Side-chain requirements of a nanobody modelled against TsaE

A tryptophan, set between two glycines at the end of a helix, is the most distinctive residue of the surface examined here. It belongs to TsaE from Chloroflexota, a protein involved in making the tRNA modification threonylcarbamoyladenosine. Every statement about binding rests on computed assessments of predicted structures, with nothing measured.

The target sequence is: MPILDSRTLEFFSRSAEQTRRLGMRLGSLLEKGDVVWLQGDLGSGKTTLVQGIAQGWGSLDPVTSPTFVIVNMYRRPDQVNLYHLDAYRLQDATEAEDLDMELMLEQGALVVEWPERIAAALPEAYLKINMRWIADEQRGLVLLPQGERYDALIADFRRRVLGG

The binder is a nanobody (VHH) that starts as: QWQLVESGGGLVQAGGSLRLSCTASGFTVSDQFMGWYRQTAGNEREWVAFIRIRGSTNYADSVKGRFTISRDNAKNTVYLQMNSLKPEDTAVYYCAALKLGPGNTLHWGQGTPVTVSS

Here is the predicted structure of the unmutated complex.
Amino acid sequence: MPILDSRTLEFFSRSAEQTRRLGMRLGSLLEKGDVVWLQGDLGSGKTTLVQGIAQGWGSLDPVTSPTFVIVNMYRRPDQVNLYHLDAYRLQDATEAEDLDMELMLEQGALVVEWPERIAAALPEAYLKINMRWIADEQRGLVLLPQGERYDALIADFRRRVLGG
Amino acid sequence: QWQLVESGGGLVQAGGSLRLSCTASGFTVSDQFMGWYRQTAGNEREWVAFIRIRGSTNYADSVKGRFTISRDNAKNTVYLQMNSLKPEDTAVYYCAALKLGPGNTLHWGQGTPVTVSS
Repeated sequence: MPILDSRTLEFFSRSAEQTRRLGMRLGSLLEKGDVVWLQGDLGSGKTTLVQGIAQGWGSLDPVTSPTFVIVNMYRRPDQVNLYHLDAYRLQDATEAEDLDMELMLEQGALVVEWPERIAAALPEAYLKINMRWIADEQRGLVLLPQGERYDALIADFRRRVLGG
Repeated sequence: QWQLVESGGGLVQAGGSLRLSCTASGFTVSDQFMGWYRQTAGNEREWVAFIRIRGSTNYADSVKGRFTISRDNAKNTVYLQMNSLKPEDTAVYYCAALKLGPGNTLHWGQGTPVTVSS
């Protein structure tokens, strides 16, 4: 039941650990220049998913604590980084221009929470992930690709998660 | 249970070539990020080359264009082809696997010494 069509993928996670494992598998497939739009209300599991993504990315930095900064950087042994941007702390796309996101995408991949606040400053191609709380630790995730790169990413992700 | 066994080190003249091998057991090399590091006496290990799960590669600036990392999944082996060797490349070379998990950890081989004579 995780599939609605060939370009959309839906999961129901029963635990924080399953959410983290989904993140780990996704993070292992991300590449330099990739953009993930991460949407969902407070309590929808975004932080848990990001921890998994950073782990699967190959982060040498600890991924156990939330931060209070606008941008977190998770370094990988080959110096290609994962940037985690919490756009909730920004007023608009103009403030986002000061963050030099083009440089971030030249040096790594980007995960953006609350992307709707700065959509004008973000690339037009991305992977969107909508998260929602269901009950207890149960979460819903819908992955929606936009662009050929992300169509391929979702196909690979589906094969790895459903096939294995 | 994870084991990494390096081989192929030795003495070589400057300008020469050498191929290092790293055979893994206990895991599949294509499921992990694999890399090479090197260490000279009195210094920290330095990153040299990295190959991702999907096969893309990256190199330290000091070796770009001269070294090539590759893998043979059928043999569960990672290689470092080192060309145009310089005396500055003299070091103990370590194969590394980045084990993905709750806390990512680097697993190391025993190292293979490489000496480049002038």

Residues are numbered sequentially along each chain, not by an antibody scheme. Each round makes one mutation in the best design so far, called the reference, and is judged against it.

The first round makes F50W in the binder's CDR2. The starting design has no reliable placement on the target, so F50 has no assignable partners. F50W on the binder brings predicted binding down from the reference. The variant, with its larger ring, cannot be placed either, and no contact explains the difference.

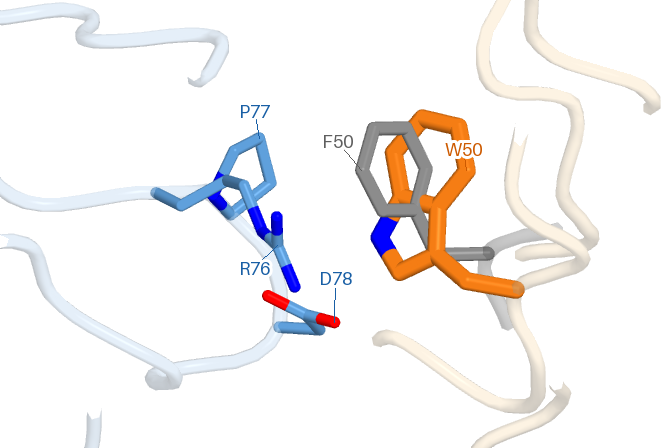
F50W near target R76, P77 and D78, with the old side chain gray, the new one orange and target residues blue. In every panel, a dashed line is a polar contact in that particular model; the description keeps to bonds found in a majority of the models.

The second round makes G101P in CDR3, at a glycine whose contacts are likewise undefined. With G101P in place, modelled binding is weaker than for the reference. The binder still has no settled pose. Proline restricts a backbone that glycine leaves flexible, but whether that matters here is unknown.

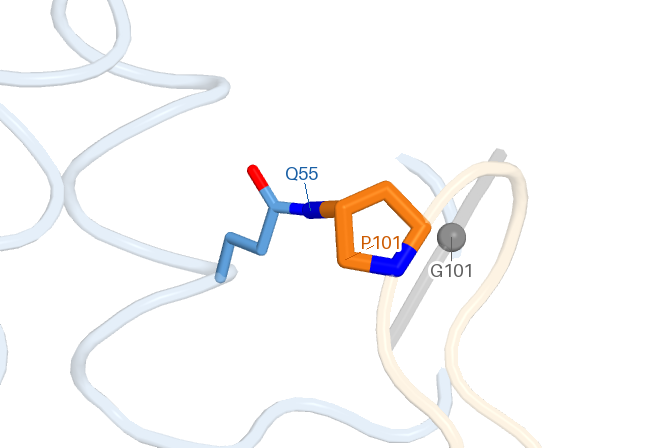
G101P beside target Q55.

The third round, F50Y, adds a hydroxyl to the CDR2 phenylalanine, still without known partners. Given F50Y, the binder is expected to bind the target worse. Again no dependable complex emerges to suggest a cause, and the starting design remains the reference.

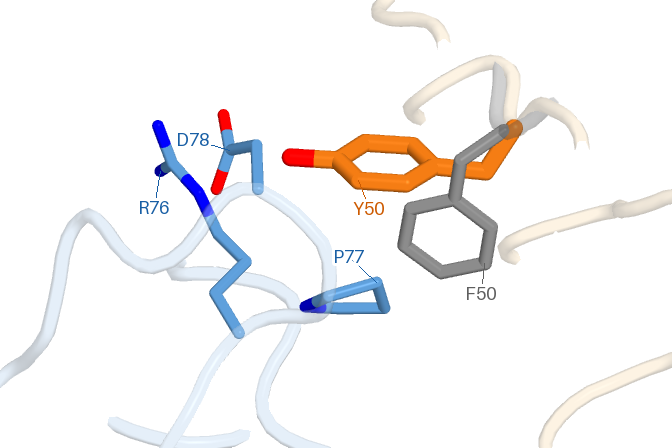
F50Y with target R76, P77 and D78.

The fourth round makes L100Y in CDR3, replacing a leucine that also lacks defined contacts. L100Y sends predicted binding far above the reference. The binder now takes a definite pose, with Y100 lying against target R20, Q51 and Q55. A broad ring with a polar tip plausibly suits these long polar side chains better than leucine does. L100Y is carried forward into the new reference.

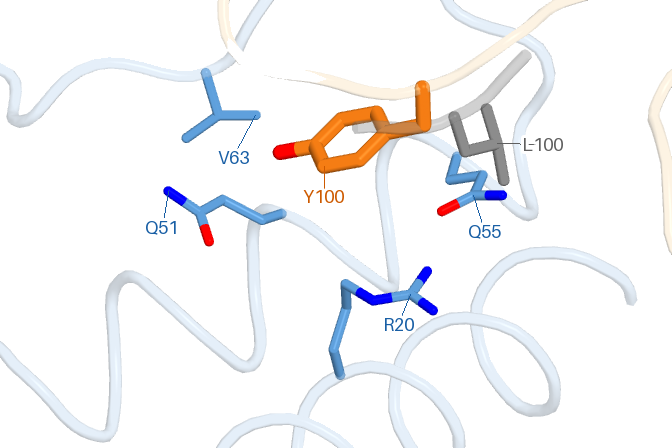
L100Y among target R20, Q51, Q55 and V63.

The fifth round makes P102L in the same loop, where the proline only grazes target P62. With P102L in place, computed binding is far weaker than for the reference, and the pose is no longer reliable. So faint a contact hardly accounts for the loss, which suggests that the proline serves mainly to hold CDR3 in shape.

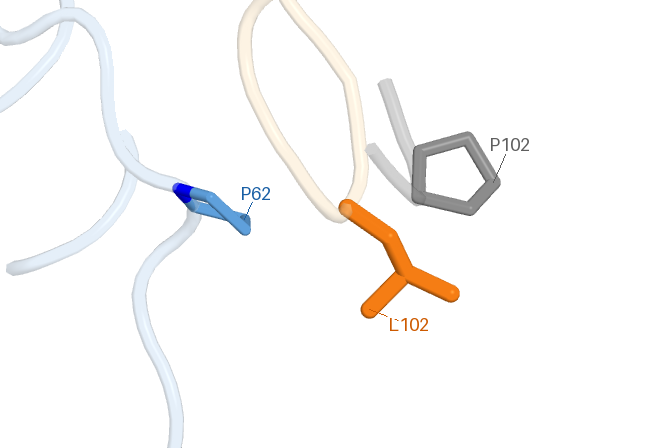
P102L beside target P62.

The sixth round makes D31S in CDR1, where the aspartate just brushes target M24. If the binder is given D31S, it is predicted to bind worse. The serine has no persistent partner, binder I53 leaves target S28, and binder R54 loses its salt bridge to target D156. The effect may therefore be indirect, passing through the seating of the neighbouring CDR2.

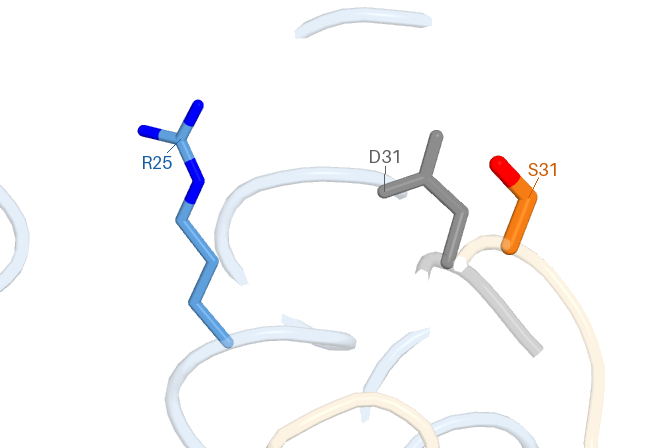
D31S near target R25.

The seventh round makes N104R in CDR3. The asparagine hydrogen-bonds to the backbone of target D61 and rests against target P62. N104R drives predicted binding far below the reference and leaves no trustworthy pose. A short amide can bond to a main chain at close range, where arginine is probably too long to fit.

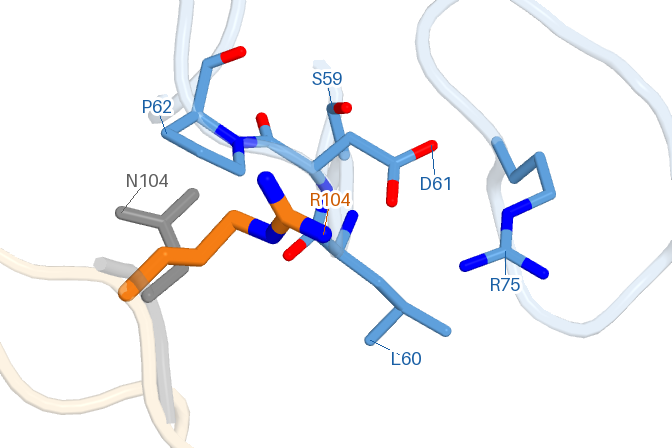
N104R with target S59, L60, D61, P62 and R75.

The eighth round makes F50G, removing a ring that in the current reference lies against the target loop of R76, P77 and D78. With F50G in place, modelled binding is weaker. Glycine keeps no steady contact, and the binder shifts. Its F33 trades target G58 and R76 for D78, its R52 packing moves from target S28 to R76, and its L98 reaches target G58. These new contacts apparently fail to make up for the ring.

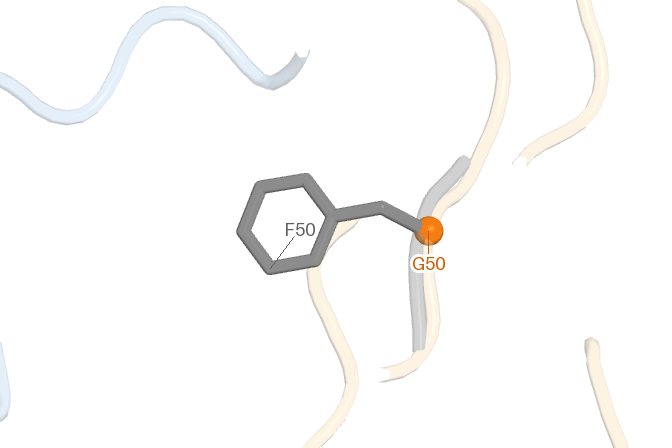
F50G, with no target residue close enough to be drawn.

The ninth round makes R54A in CDR2. The arginine touches target S28, L29 and R160 and forms a salt bridge with target D156, while its positive charge sits close to that of R160. Given R54A, the binder is expected to bind far better than the reference. Alanine keeps the packing against S28 and L29, and its backbone hydrogen-bonds to R160. Removing the repulsion and gaining this bond seem to outweigh the lost salt bridge. The reference now carries L100Y+R54A.

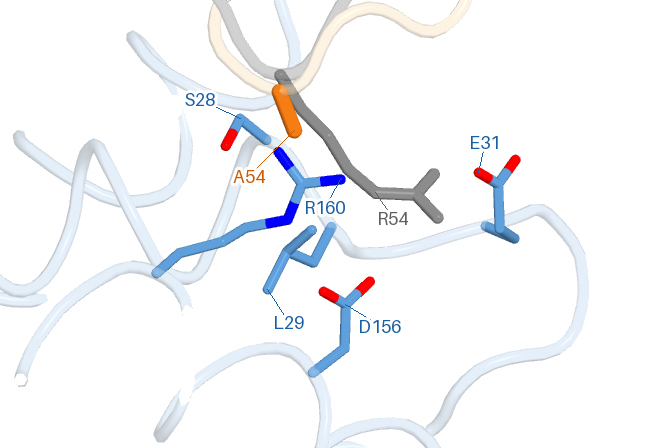
R54A among target S28, L29, E31, D156 and R160.

The tenth round makes F50A, leaving a methyl group where the ring meets target R76, P77 and D78. F50A lowers predicted binding relative to the new reference. Alanine reaches only D78, and the pose moves. Binder Y37 gains a hydrogen bond to the backbone of target P77, and binder F33 slides from target G58 to D78. Binder R52 meets target R76 but gives up its S28 packing and its G56 bond. As with glycine, a small residue seems unable to hold the binder in register.

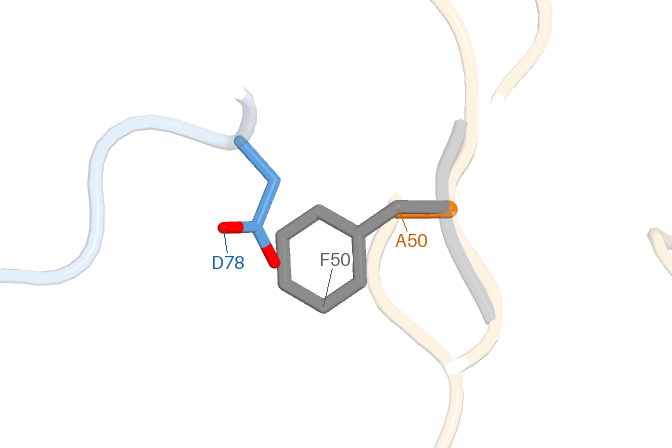
F50A beside target D78.

The eleventh round makes R52T in CDR2. This arginine hydrogen-bonds to the backbone of target G27, S28, L30, G56 and W57 and lies against S28 and W57, with the like-charged target R76 nearby. With R52T in place, computed binding is far weaker than for the reference. Threonine merely skims S28, and binder F50 loses target P77, although binder F33 gains W57. Arginine probably succeeds by reaching carbonyl oxygens exposed at the ends of two helices, a benefit that here appears to exceed the cost of a neighbouring positive charge.

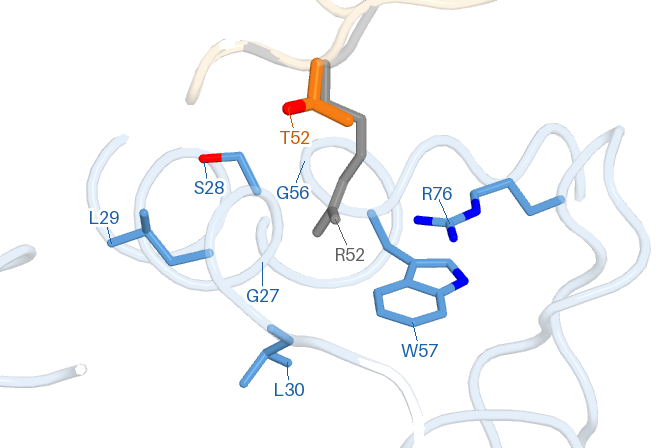
R52T with target G27, S28, L29, L30, G56, W57 and R76.

The twelfth round makes Q32N in CDR1, shortening a glutamine in marginal contact with target Q55. If the binder is given Q32N, it is predicted to bind about as well as the reference, which is retained. Asparagine has no lasting contact, and binder R52 loses its bond to the backbone of target G56. Neither the marginal contact nor that particular bond seems to contribute much.

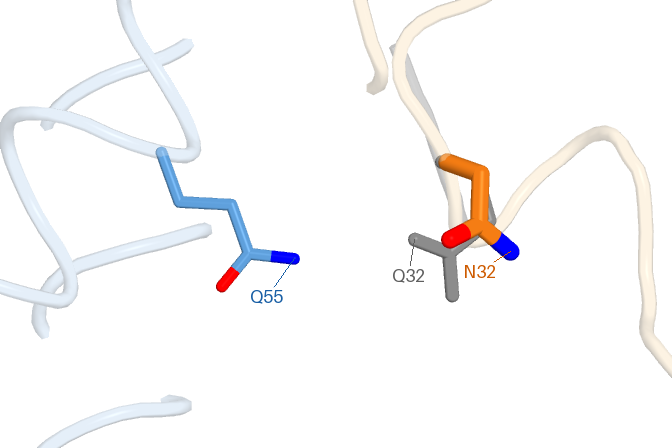
Q32N near target Q55.

The thirteenth round makes F50L, putting a branched aliphatic group in place of the ring on target R76, P77 and D78. F50L takes modelled binding below the reference. Leucine keeps P77 and D78 but misses R76, while binder N58 gains packing against D78 and binder R52 loses its bond to target G56. Since Q32N sheds the same bond without evident cost, poorer coverage of the target loop is the likelier cause.

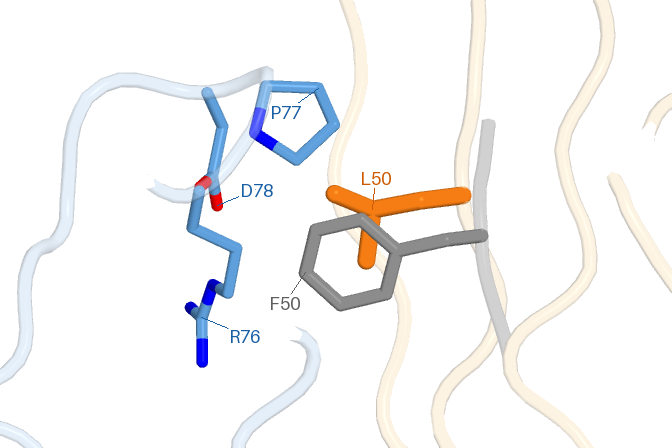
F50L beside target R76, P77 and D78.

The fourteenth round makes F33I in CDR1, where the phenylalanine rests on target G58 and P77. With F33I in place, predicted binding is weaker than for the reference. Isoleucine retains only G58, and binder R52 loses its bonds to the backbone of target S28, G56 and W57. The flat ring may both span the glycine and proline and brace R52 in its bonding position.

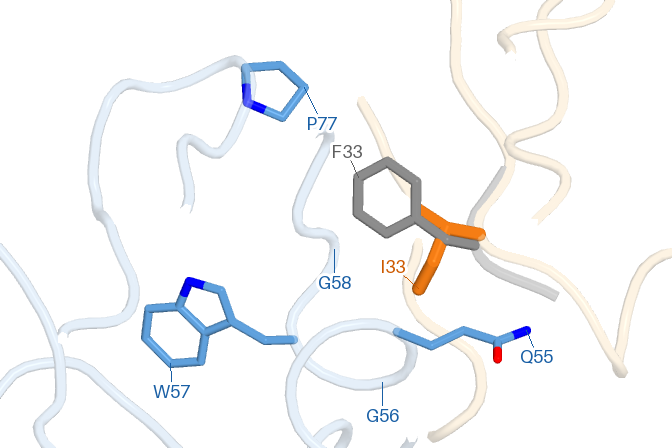
F33I with target Q55, G56, W57, G58 and P77.

The fifteenth round makes Y100Q in CDR3, where the tyrosine of the current reference lies against target Q55. Given Y100Q, the binder is expected to bind far worse. Glutamine settles on target M24 instead. Binder I53 loses M24, binder F33 loses target P77, and binder R52 loses its bond to the backbone of target W57. Polarity alone appears not to replace the ring, which may steady much of the interface.

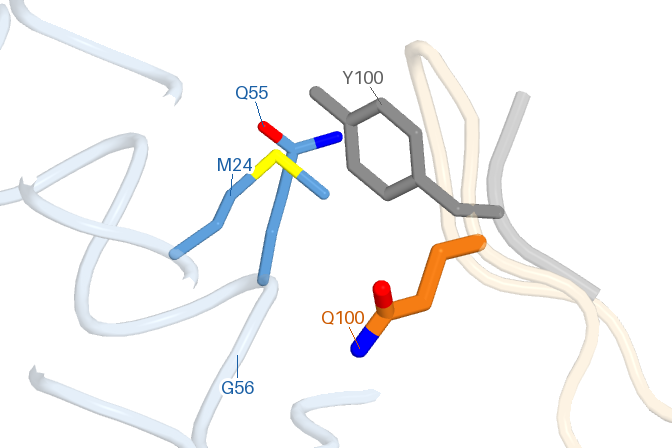
Y100Q near target M24, Q55 and G56.

The sixteenth round makes Y100L, exchanging the tyrosine on target Q55 for the original leucine, now with R54A present. Y100L puts computed binding far below the reference. Leucine only glances off target M24, Q55, G56 and G58, and the binder repositions. Its G101 and N104 form hydrogen bonds with target Q55 and its F33 meets target W57, but its F33 and W47 both leave target P77, and its R52 no longer rests on target S28. Hydrophobicity alone thus seems insufficient as well, and R54A does not make the tyrosine dispensable.

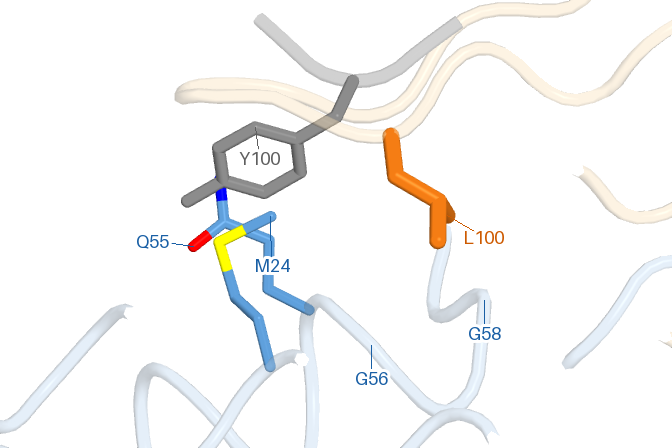
Y100L among target M24, Q55, G56 and G58.

The seventeenth round makes F50D, introducing a carboxylate where the ring covers target R76, P77 and D78. With F50D in place, modelled binding is far weaker than for the reference, and the binder has no credible pose. Aspartate probably forfeits the packing while also bringing a negative charge near D78, which would explain a larger loss than with glycine or alanine.

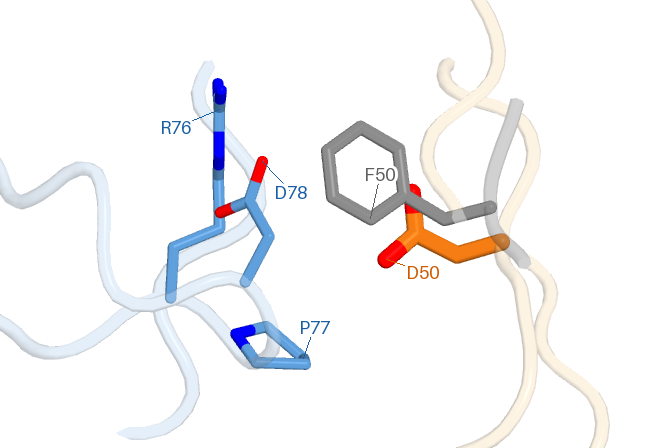
F50D with target R76, P77 and D78.

The best design overall is L100Y+R54A, which has a confidently modelled interface and is predicted to bind far better than the start. Its sequence is: QWQLVESGGGLVQAGGSLRLSCTASGFTVSDQFMGWYRQTAGNEREWVAFIRIAGSTNYADSVKGRFTISRDNAKNTVYLQMNSLKPEDTAVYYCAALKYGPGNTLHWGQGTPVTVSS

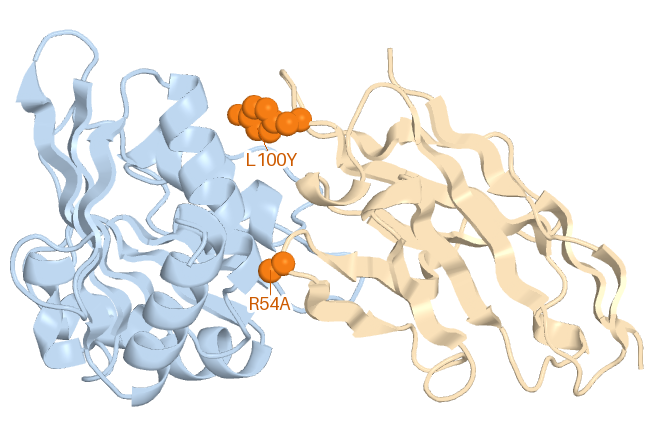
The whole final complex, with the target pale blue, the binder pale orange and the side chains changed by L100Y+R54A as orange spheres.

Against this target, the predictions favor a binder with tyrosine at position 100 lying on target Q55, and arginine at 52 bonding to the backbone around target S28 and W57. They favor phenylalanines at 33 and 50, covering target G58 and the loop from R76 to D78. Every replacement at 50 fares worse, although tryptophan and tyrosine are assessed only without a reliable pose. Position 54 does better with a small neutral alanine beside target R160, and CDR3 does better keeping proline at 102 and a short hydrogen-bonding asparagine at 104. Binder W47, I53, N58, L98 and L106 complete the modelled interface but are untested.

The changes to avoid are loss of the aromatic rings, a short residue at 52, an acid at 50, and arginine at 54 or 104. The contrast between binder positions 52 and 54 is the broadest lesson: near a positive charge on the target, the predictions favor keeping the arginine that bonds extensively to backbone and removing the one that offers a salt bridge.